# Side-chain changes in an antibody Fv designed against a Pseudomonas heme-binding protein

The target is a heme-binding protein from Pseudomonas: MNELLRQQPTITLRLAMQALQAALEKAEEEQVRISLVVVDPSGLPIHSAHMDRAPRPSQDIALNKALTAVGFGIATQGWQARLEKCSEGVRQGLPLQRNMALFGGGAPFLHEGQVIGAIGVSGASEAVDGHCAEAAVERVSTLLGH

The starting Fv, numbered sequentially along each chain, is: VH: QVQLQESGPGLVKPSETLSLTCTVSGFSEGYPGDHWVRQAPGKGLEWLGVILFFNETAYNTPFTSRLTISVDTSKNQFSLKLSSVTAADTAVYYCARDYLTVMAHWGQGTLVTVSS VL: EIVLTQSPDFQSVTPKEKVTITCRASQSVGDYLHWYQQKPDQSPKLLIKHASTLVSGIPSRFSGSGSGTDFTLTINSLEAEDAATYYCQQVKSSTETFGQGTKLEIK

Modelled complex:
């Protein structure tokens, strides 16, 4: 046991590809065009896809959703309601921080309570982006034996 | 697996302070909201308040003058203090944790009776 | 404060029937409305999040719909184990609230 180092389980490219594929399948089912980014726990992009004719702003928004989800360890859906319980300074200031996307479409991947990465999805409504991200989370959970 | 367990006295005298602690066991990364909810015998659920990261709190309006929710991260606990209690405060008190604005994790509940 | 009014307060139902419970909010809550089931002497159990999303592990006979102010929980073929009290909850505002509850009993 080394008190100066910690272990950080991290999603592999192989698992990230499976996660992203699940989100793409959901997007095809919903008949939407999205951008998707999977990041590791440090926010490093591992794998991404940009569907043909997905809105161009979705590329950066998907990344920001992934970074927000991995940073806070919670999905990005529901931030509007959480901000209502914060001080005015936090409510107004947090959305202005670099790489913040405080609306649905981002979700962390968890293993044994640890954040091992996250996915961000953008290009449809918040709800549909969120369903696509949830499909990825379900695929990862299943593949990890949960 | 996150688990929550309420603890504290089951009997409190009128005008005194009701004090409860919720102990969180298991590990999960993230910044949850930690809630207290109560249910008087035979009645519905009543939300009391939440404490968020950075010690941000929100309390239900009738309780703003009497309620304090606090956290002790070193003990993985959060607490409820409700001052100046009356018989109307007799209820089962639940602690709950949200991760996506929904309270997916609940304690088993503890009955607190306010009586002389 | 956002008040949630459920209907009905109580319903005695026959197994296999479709049951509909409504929740009306005094102001718009968007889709920030959740549904819970509570059996006697148990903690509430989350069924539906964000108005219509079924929680993993909850039977597919449960569904939710609505947005804004009018919401519905549907049980599409009641099972005996579904006898319980059901609550809606809004989390939109700084003060969260629950509906008054709907108790279902089996005939």
């Amino acid at each position: 046991m080394n008190e100066l180092l910690r272990q950080q389980p991290t999603i592999t490219l192989r698992l990230a590809m499976q996660a992203l594929q699940a989100a793409l399948e959901k997007a095809e089912e919903e008949q939407v065009r999205i951008s998707l980014v999977v990041v590791d726990p440090s926010g490093l992009p591992i794998h991404s896809a940009h569907m043909d004719r997905a809105p161009r702003p979705s590329q950066d928004i998907a990344l920001n959703k992934a970074l927000t989800a991995v940073g806070f360890g919670i999905a990005t859906q529901g931030w509007q309601a959480r901000l209502e319980k914060c001080s005015e300074g936090v409510r107004q200031g947090l959305p202005l921080q670099r790489n913040m996307a405080l609306f649905g479409g981002g979700a962390p991947f968890l293993h044994e309570g640890q954040v091992i990465g996250a996915i961000g999805v953008s290009g449809a409504s918040e709800a549909v982006d969120g369903h696509c991200a949830e499909a990825a989370v379900e695929r990862v959970s299943t593949l990890l034996g949960h | 697996q996150v688990q929550l367990q309420e603890s504290g006295p089951g009997l409190v005298k009128p005008s005194e302070t009701l004090s409860l602690t919720c102990t969180v066991s298991g590990f999960s990364e993230g910044y949850p909201g930690d809630h207290w909810v109560r249910q008087a015998p035979g009645k519905g659920l009543e939300w009391l308040g939440v404490i968020l990261f950075f010690n941000e709190t929100a309390y239900n309006t009738p309780f703003t003058s009497r309620l304090t929710i606090s956290v002790d991260t070193s003990k993985n606990q959060f607490s409820l203090k409700l001052s100046s209690v009356t018989a109307a405060d007799t209820a089962v008190y639940y602690c709950a944790r949200d991760y996506l604005t929904v309270m997916a994790h609940w304690g088993q509940g503890t009955l607190v009776t306010v009586s002389s | 404060e956002i008040v949630l009014t459920q209907s009905p307060d109580f319903q005695s139902v026959t197994p296999k029937e479709k049951v509909t419970i409504t929740c009306r909010a005094s102001q718009s809550v968007g889709d920030y409305l959740h549904w819970y089931q509570q059996k006697p002497d148990q903690s509430p159990k989350l069924l539906i999040k964000h108005a219509s999303t079924l929680v993993s592990g909850i039977p597919s006979r449960f569904s939710g719909s609505g947005s804004g102010t009018d919401f519905t929980l549907t049980i599409n073929s009641l099972e005996a184990e579904d006898a319980a009290t059901y609550y809606c909850q809004q989390v939109k505002s700084s003060t969260e609230t629950f509906g008054q509850g709907t108790k279902l009993e089996i005939k």

All structures here are computer models, and all effects on binding are predicted from their interfaces rather than measured.

Step 1. VH Leu52Asp replaces a CDR-H2 leucine that rests against target Lys85. Relative to the starting design, the change is predicted to strongly disfavor complex formation. The variant has no reliable modelled placement, but a short, charged side chain is plausibly a poor substitute for nonpolar packing, even beside a lysine. The starting sequence remains the working design.

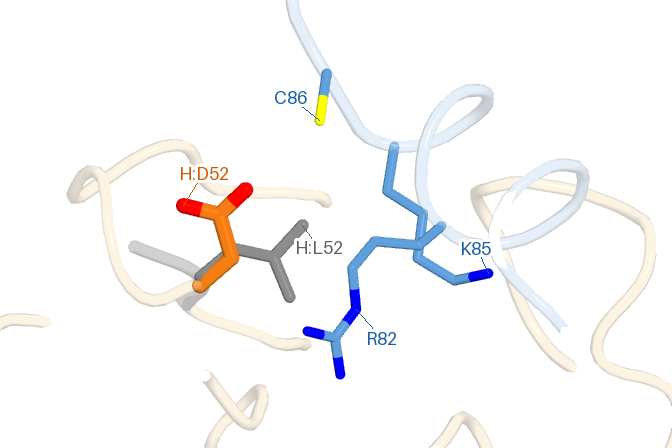
VH Leu52Asp is overlaid on the earlier pose, with the old side chain gray, the new one orange and target Arg82, Lys85 and Cys86 blue. Only one of the repeated predictions is pictured each time, with dashes for its possible hydrogen bonds; the description keeps to bonds found in a majority of the models.

Step 2. VH Val50Thr, VH Asp98Leu and VL Tyr32Val are made together. Val50 grazes target Lys85, Asp98 forms a salt bridge with target Arg82, and Tyr32 lies against target Gly78, Gln80 and Ala81. In this variant, the binder's predicted hold on the target is far weaker, and the changes are dropped. No dependable pose emerges. Leucine cannot pair with the arginine's charge, which is a likely cost, though not one tested alone.

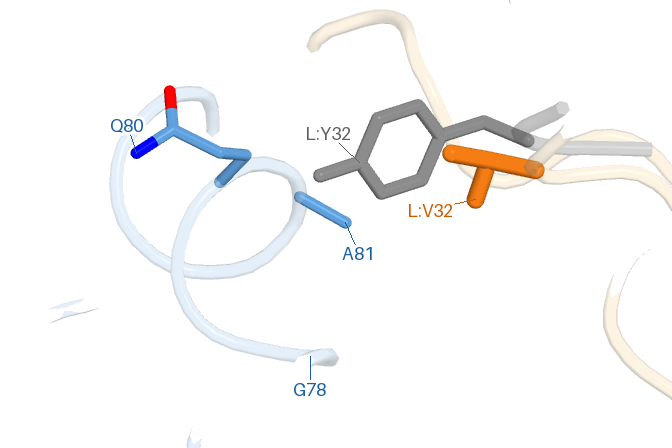
VL Tyr32Val is shown with target Gly78, Gln80 and Ala81.

Step 3. VH Pro32Leu and VH Thr57Glu alter residues that only brush target Arg82 and Lys85, respectively, while VL Tyr32Arg replaces the ring lying on target Gly78, Gln80 and Ala81. Swapping these in is expected to leave the Fv a much weaker binder, so none is kept. Without a trustworthy model of the complex, the contacts cannot explain the loss.

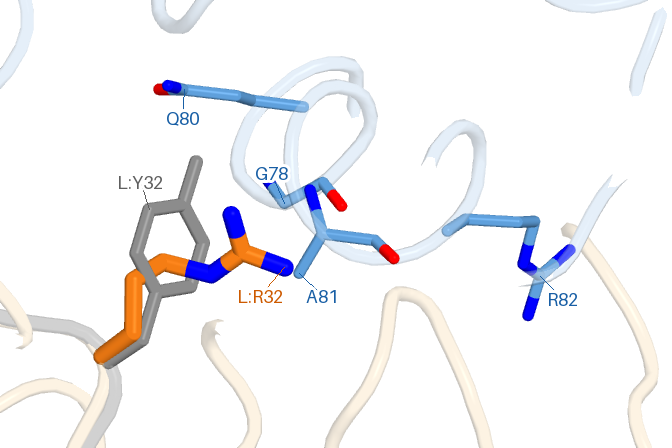
VL Tyr32Arg is overlaid on the earlier pose beside target Gly78, Gln80, Ala81 and Arg82.

Step 4. VH Leu100Trp and VH Thr101Ser change neighbors in CDR-H3, where the leucine contacts target Ile74 and Ala75 and the threonine contacts target Gly78. Relative to the working design, the pair is predicted to favor complex formation, and both are carried forward. Trp100 meets the same two residues, while Ser101 hydrogen-bonds to the backbone of target Gly78. The broad indole may bury more nonpolar surface, and the smaller serine may position its hydroxyl more easily; either could account for the gain.

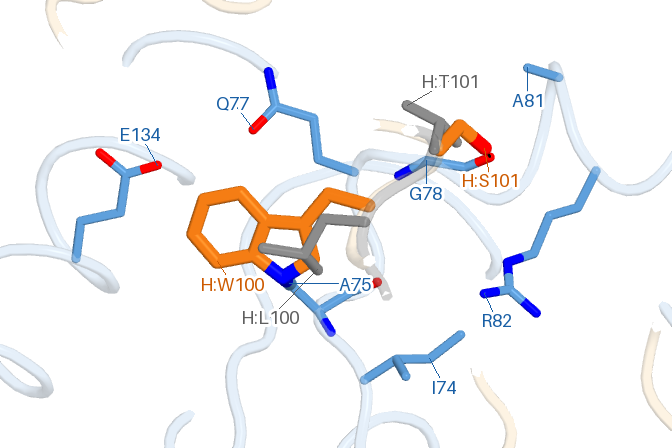
VH Leu100Trp and Thr101Ser are shown with target Ile74, Ala75, Gln77 and Gly78.

Step 5. VH Glu29Leu accompanies VL His50Ser and VL Val91Lys. Glu29 hydrogen-bonds to the backbones of target Gly113 and Val115 and lies against Gln114 and Val115. His50 contacts target Gln77, and the Val91 backbone bonds to target Lys85. The variant's modelled hold is far weaker, and it is set aside. Its placement is uncertain, but losing the glutamate's hydrogen bond or adding positive charge near target Lys85 could contribute.

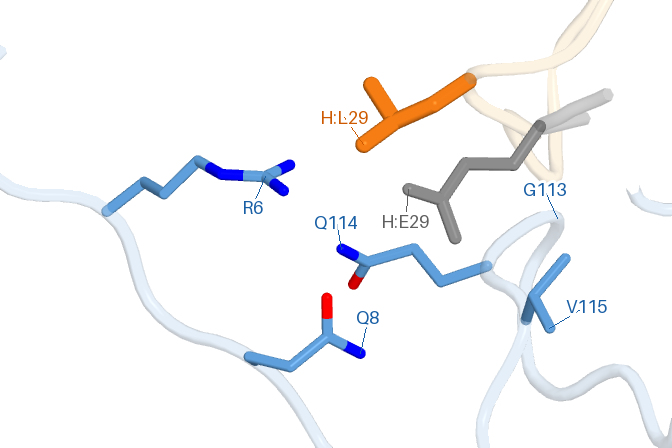
VH Glu29Leu is shown with target Gly113, Gln114 and Val115.

Step 6. VH Phe27Met replaces a ring resting on target Gly113 and Gln114, and VH Val50Tyr enlarges a residue just within reach of target Lys85. Introducing both is expected to make a much weaker binder, so the working design stands. No convincing pose is found. Methionine may cover the surface less well than a flat ring, or tyrosine may crowd its surroundings.

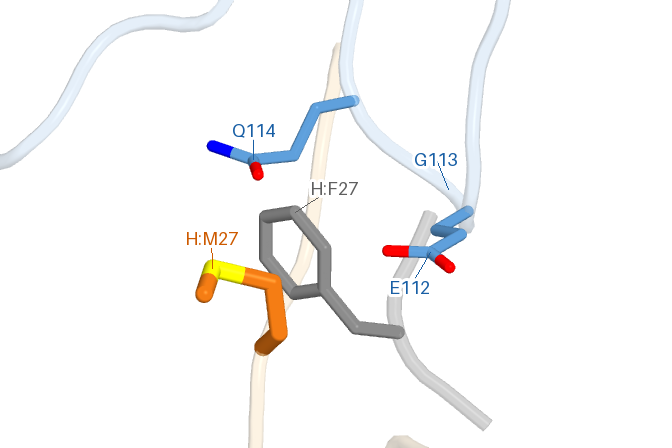
VH Phe27Met is shown with target Glu112, Gly113 and Gln114.

Step 7. VH Pro32Ser is combined with VL Ser94Val and VL Glu96Tyr. Pro32 lightly touches target Arg82, Ser94 skims target Glu84 and Lys85, and Glu96 both packs and forms a salt bridge with that lysine. Compared with the working design, the set is predicted to strongly disfavor complex formation and is discarded. The complex cannot be modelled with confidence, although the missing charge partner for target Lys85 is a reasonable suspect.

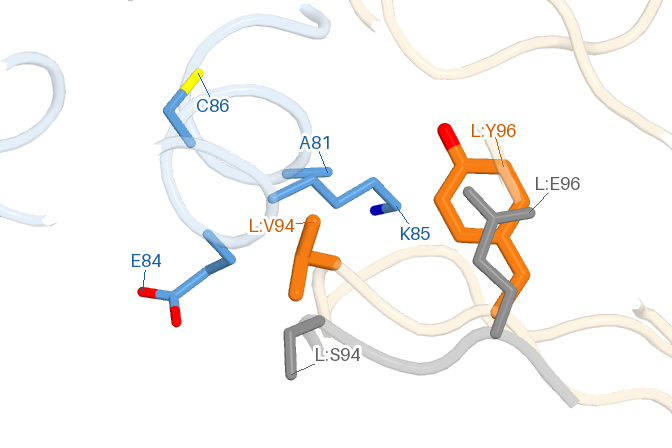
VL Ser94Val and Glu96Tyr are overlaid on the earlier pose near target Glu84 and Lys85.

Step 8. VH Tyr31Ser shrinks a CDR-H1 residue that leans on target Phe72 and uses its backbone to hydrogen-bond with target Phe72 and Arg82. In this variant, the computed hold is essentially unchanged, and the working design keeps tyrosine. Serine preserves these contacts and adds a hydrogen bond to the Phe72 backbone. The position therefore seems to depend more on its main chain than on an aromatic ring.

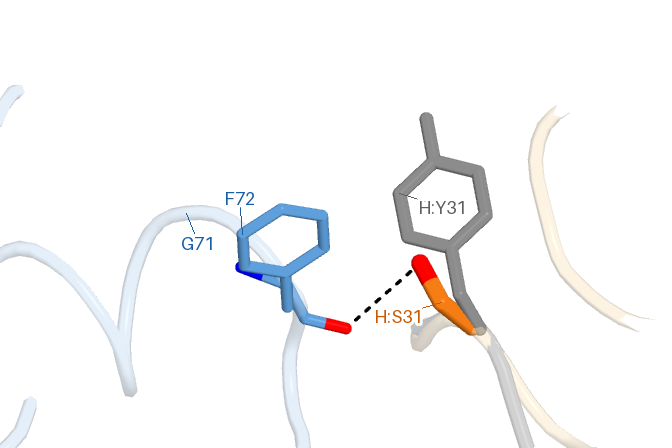
VH Tyr31Ser is shown with target Gly71 and Phe72.

Step 9. VH Glu56Thr, VH Trp100Met and VL Tyr32Thr each shorten a side chain. Glu56 contacts target Cys86 and bonds to the Ser87 backbone, Trp100 covers target Ile74 and Ala75, and Tyr32 meets target Ala81. Swapping in all three is predicted to leave a far weaker binder, and none is retained. Thr56 merely grazes target Lys85 and Cys86, Met100 keeps only Ala75, and Thr32 makes no lasting contact. VH Phe53 also loses target Val90 and Leu94, and VL Val91 its bond to target Lys85. Some new packing elsewhere apparently cannot offset these scattered losses.

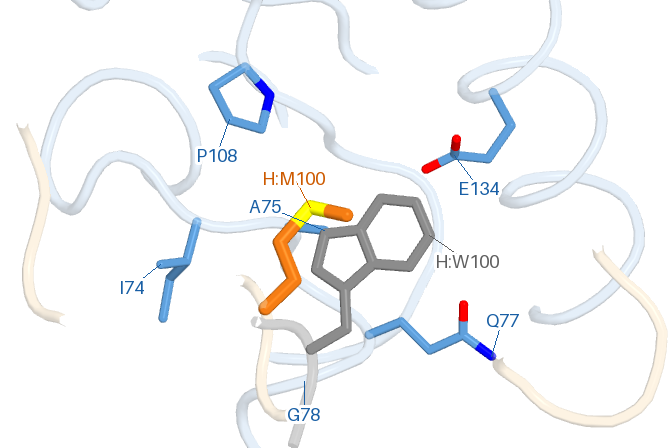
VH Trp100Met is shown with target Ile74, Ala75 and Glu134.

Step 10. VH Asp98Ser and VH Tyr99Leu come with VL Ser56Ile. Asp98 pairs with target Arg82, Tyr99 has marginal contact with target Ile74, and Ser56 has no stable target partner. Relative to the working design, the changes are predicted to greatly disfavor complex formation and are dropped. No reliable pose results. As in step 2, removing the acid opposite target Arg82 is a plausible but unisolated cause.

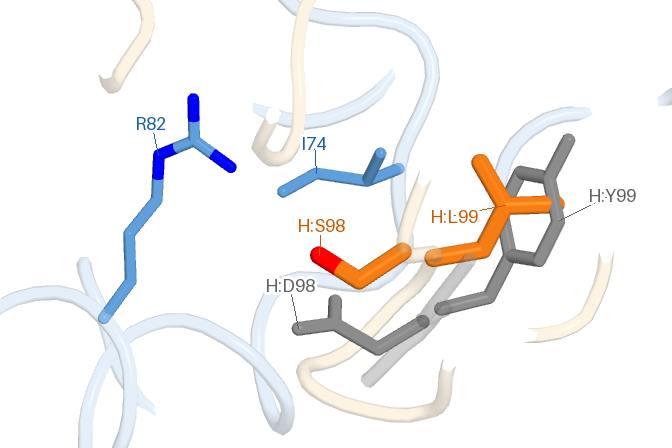
VH Asp98Ser and Tyr99Leu are shown with target Ile74 and Arg82.

Step 11. VH Ser28Gln joins VL His50Phe and VL Lys92Leu. Ser28 scarcely reaches target Gly113, His50 rests on target Gln77, and Lys92 brushes target Ala81 and Glu84. In this variant, the predicted hold is stronger, and all three enter the working design. Gln28 now lies against target Leu110 and Gly113, Phe50 keeps target Gln77, and Leu92 meets target Gln80. CDR-H3 also gains contacts with target Ile74, Gly78 and Arg82. Fuller packing around the interface probably helps, though no single change can be credited.

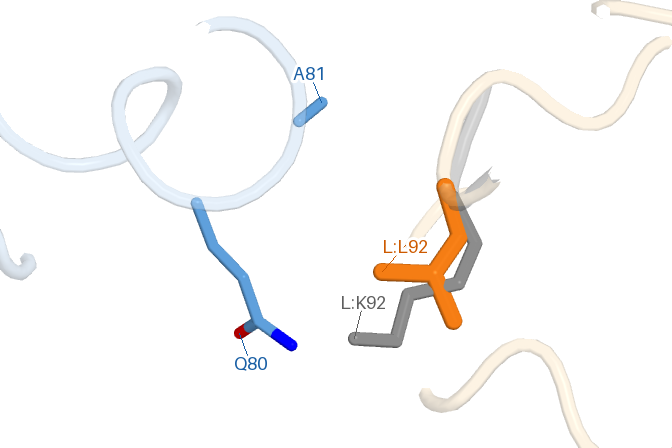
VL Lys92Leu is shown with target Gln80 and Ala81.

Step 12. VH Asp98Glu lengthens a residue that engages target Arg82 through a salt bridge and a backbone hydrogen bond. Swapping in glutamate is expected to make a stronger binder, and it is carried forward. The salt bridge persists without the backbone bond. VH Pro32 gains packing with target Ile74, and VH Phe53 with target Arg82 and Val90, while some contacts of VH Tyr31, Tyr99 and Ser101 lapse. The extra methylene may preserve the charge pair while letting neighboring loops settle more favorably.

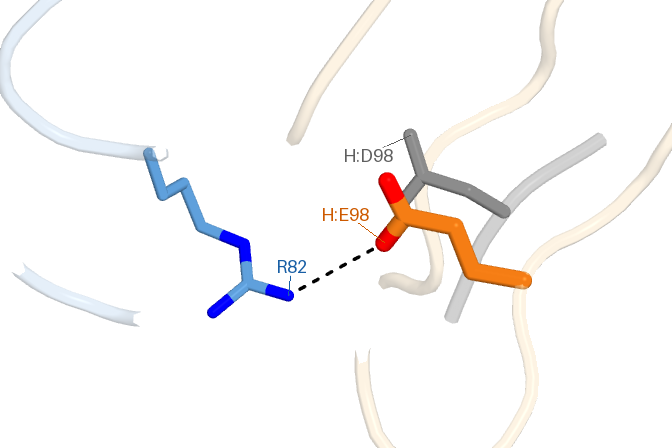
VH Asp98Glu is shown with target Arg82.

Step 13. VL Tyr32Gln exchanges the ring over target Gly78, Gln80 and Ala81 for a flexible amide. Relative to the working design, predicted complex formation is about the same, and tyrosine stays. Glutamine only skims target Gly78 and Ala81, suggesting that the ring's packing is dispensable here. Its removal alone may therefore not explain steps 2, 3 and 9, although those involve other replacements in earlier designs.

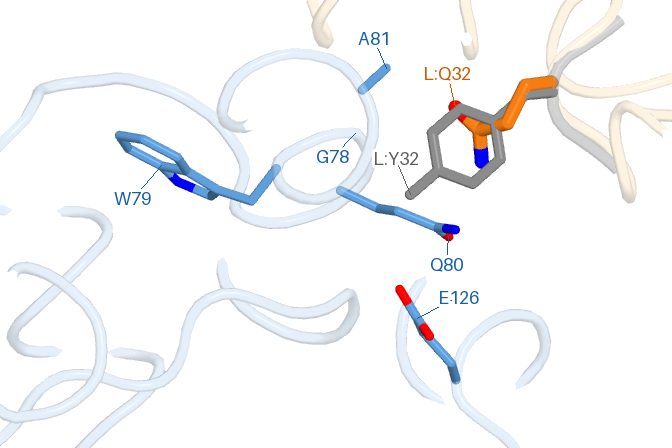
VL Tyr32Gln is shown with target Gly78, Gln80 and Ala81.

Step 14. VH Glu29Tyr, VH Glu56Thr and VL Tyr32Leu are introduced together. Glu29 engages target Gly113 through Val115, Glu56 contacts target Cys86 and hydrogen-bonds to Ser87, and Tyr32 covers target Gly78, Gln80 and Ala81. The variant's modelled hold is weaker, and it is not adopted. Tyr29 loses the bond to target Val115, Thr56 loses those to target Ser87, and Leu32 retains only target Gln80. VH Phe53 also parts from target Phe72, Val90 and Leu94. These losses probably outweigh the contacts gained elsewhere.

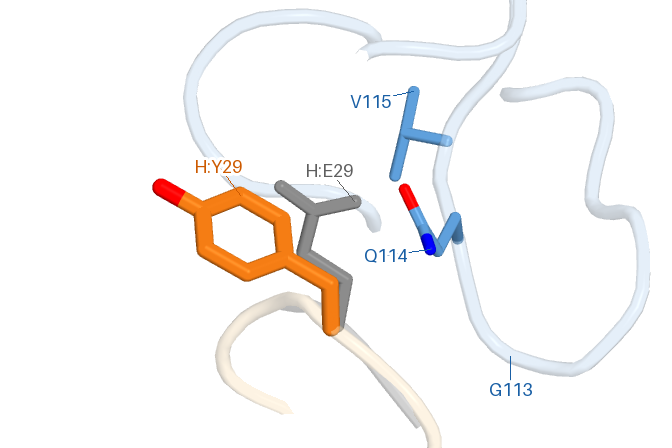
VH Glu29Tyr is shown with target Gly113, Gln114 and Val115.

Step 15. VH Glu29Tyr is combined with the reversions VH Ser101Thr and VL Phe50His. Glu29 lies along target Gly113 through Val115, Ser101 bonds to target Arg82 and the Gln77 backbone, and Phe50 covers target Gln77 and Gly78. Swapping these in is predicted to leave a much weaker binder, so they are rejected. Tyr29 touches target Val115 without hydrogen-bonding to it, Thr101 loses target Arg82, and His50 loses target Gly78. VH Pro32 and VL Thr53 also give up target Ile74 and His131, respectively. The thinner hydrogen-bond network may be partly responsible.

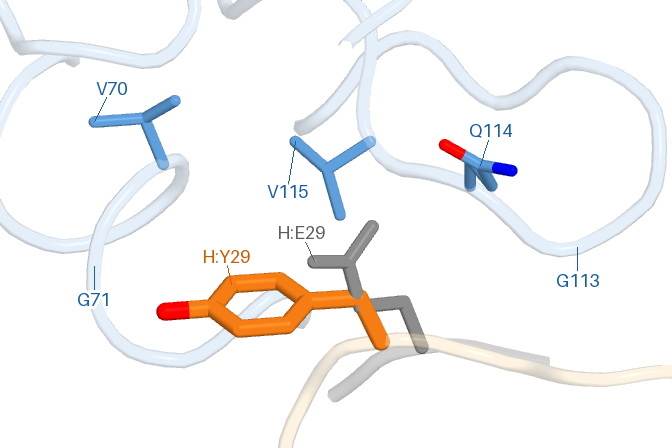
VH Glu29Tyr is shown with target Val70, Gly71, Gly113, Gln114 and Val115.

Step 16. VH Pro32Val replaces the CDR-H1 proline that sits against target Ile74. Relative to the working design, the change is predicted to strongly disfavor complex formation, and proline stays. Valine still contacts target Ile74 and adds Arg82, but, among other shifts, neighboring VH Tyr31 loses its packing and backbone bond with target Phe72. Proline's restricted backbone probably holds the loop in the shape those contacts need.

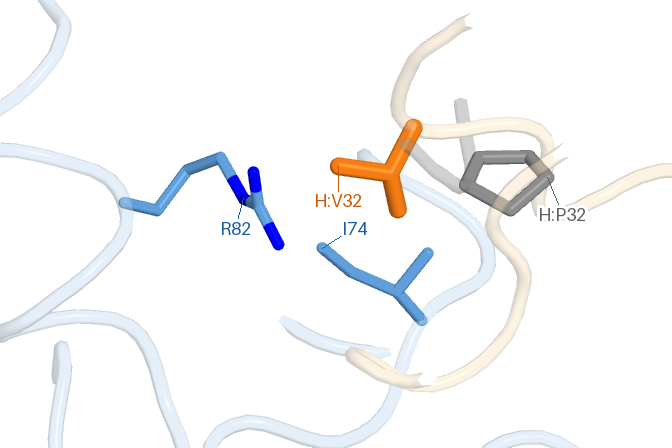
VH Pro32Val is shown with target Ile74 and Arg82.

The best design overall carries VH Ser28Gln, Asp98Glu, Leu100Trp and Thr101Ser, with VL His50Phe and Lys92Leu. Its interface is modelled with confidence, and it is predicted to bind far better than the start: VH: QVQLQESGPGLVKPSETLSLTCTVSGFQEGYPGDHWVRQAPGKGLEWLGVILFFNETAYNTPFTSRLTISVDTSKNQFSLKLSSVTAADTAVYYCAREYWSVMAHWGQGTLVTVSS VL: EIVLTQSPDFQSVTPKEKVTITCRASQSVGDYLHWYQQKPDQSPKLLIKFASTLVSGIPSRFSGSGSGTDFTLTINSLEAEDAATYYCQQVLSSTETFGQGTKLEIK

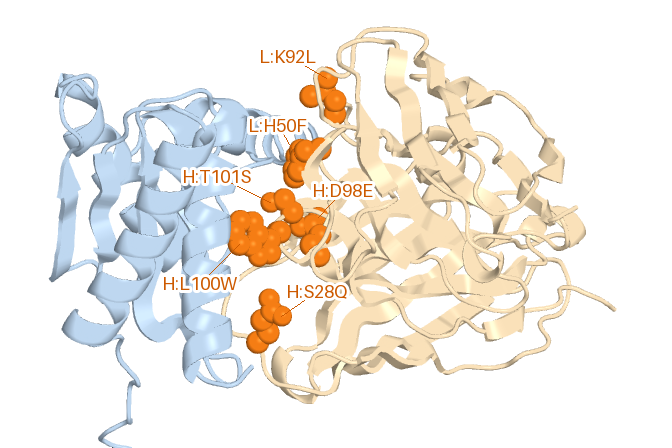
The final complex is shown with the target pale blue, the binder pale orange and the changed side chains as orange spheres.

The predictions favor acidic partners for two basic target residues: VH 98 for Arg82, with glutamate preferred to aspartate, and VL Glu96 for Lys85, which also bonds to the backbones of VL Val91 and Ser93. Around these pairs, the favored design presents broad nonpolar side chains. VH Trp100 covers target Ala75, Ala107, Glu134 and Val137, VL Phe50 and Leu92 meet target Gln77 and Gln80, and VH Phe27 rests on target Gly113 and Gln114. VH Phe53 occupies a hydrophobic patch including target Phe72, Trp79, Val90 and Leu94, and VL Lys49 pairs with target Glu134, though neither is varied.

Hydrogen-bonding side chains appear preferred at VH Glu29, Glu56 and Ser101, facing target Val115, Ser87 and Gln77, but this evidence comes from combined changes. VH Tyr31 tolerates serine and VL Tyr32 glutamine. The predictions argue most directly against aspartate at VH 52 and valine in place of VH Pro32, and, less directly, against removing the acid opposite either target Arg82 or Lys85.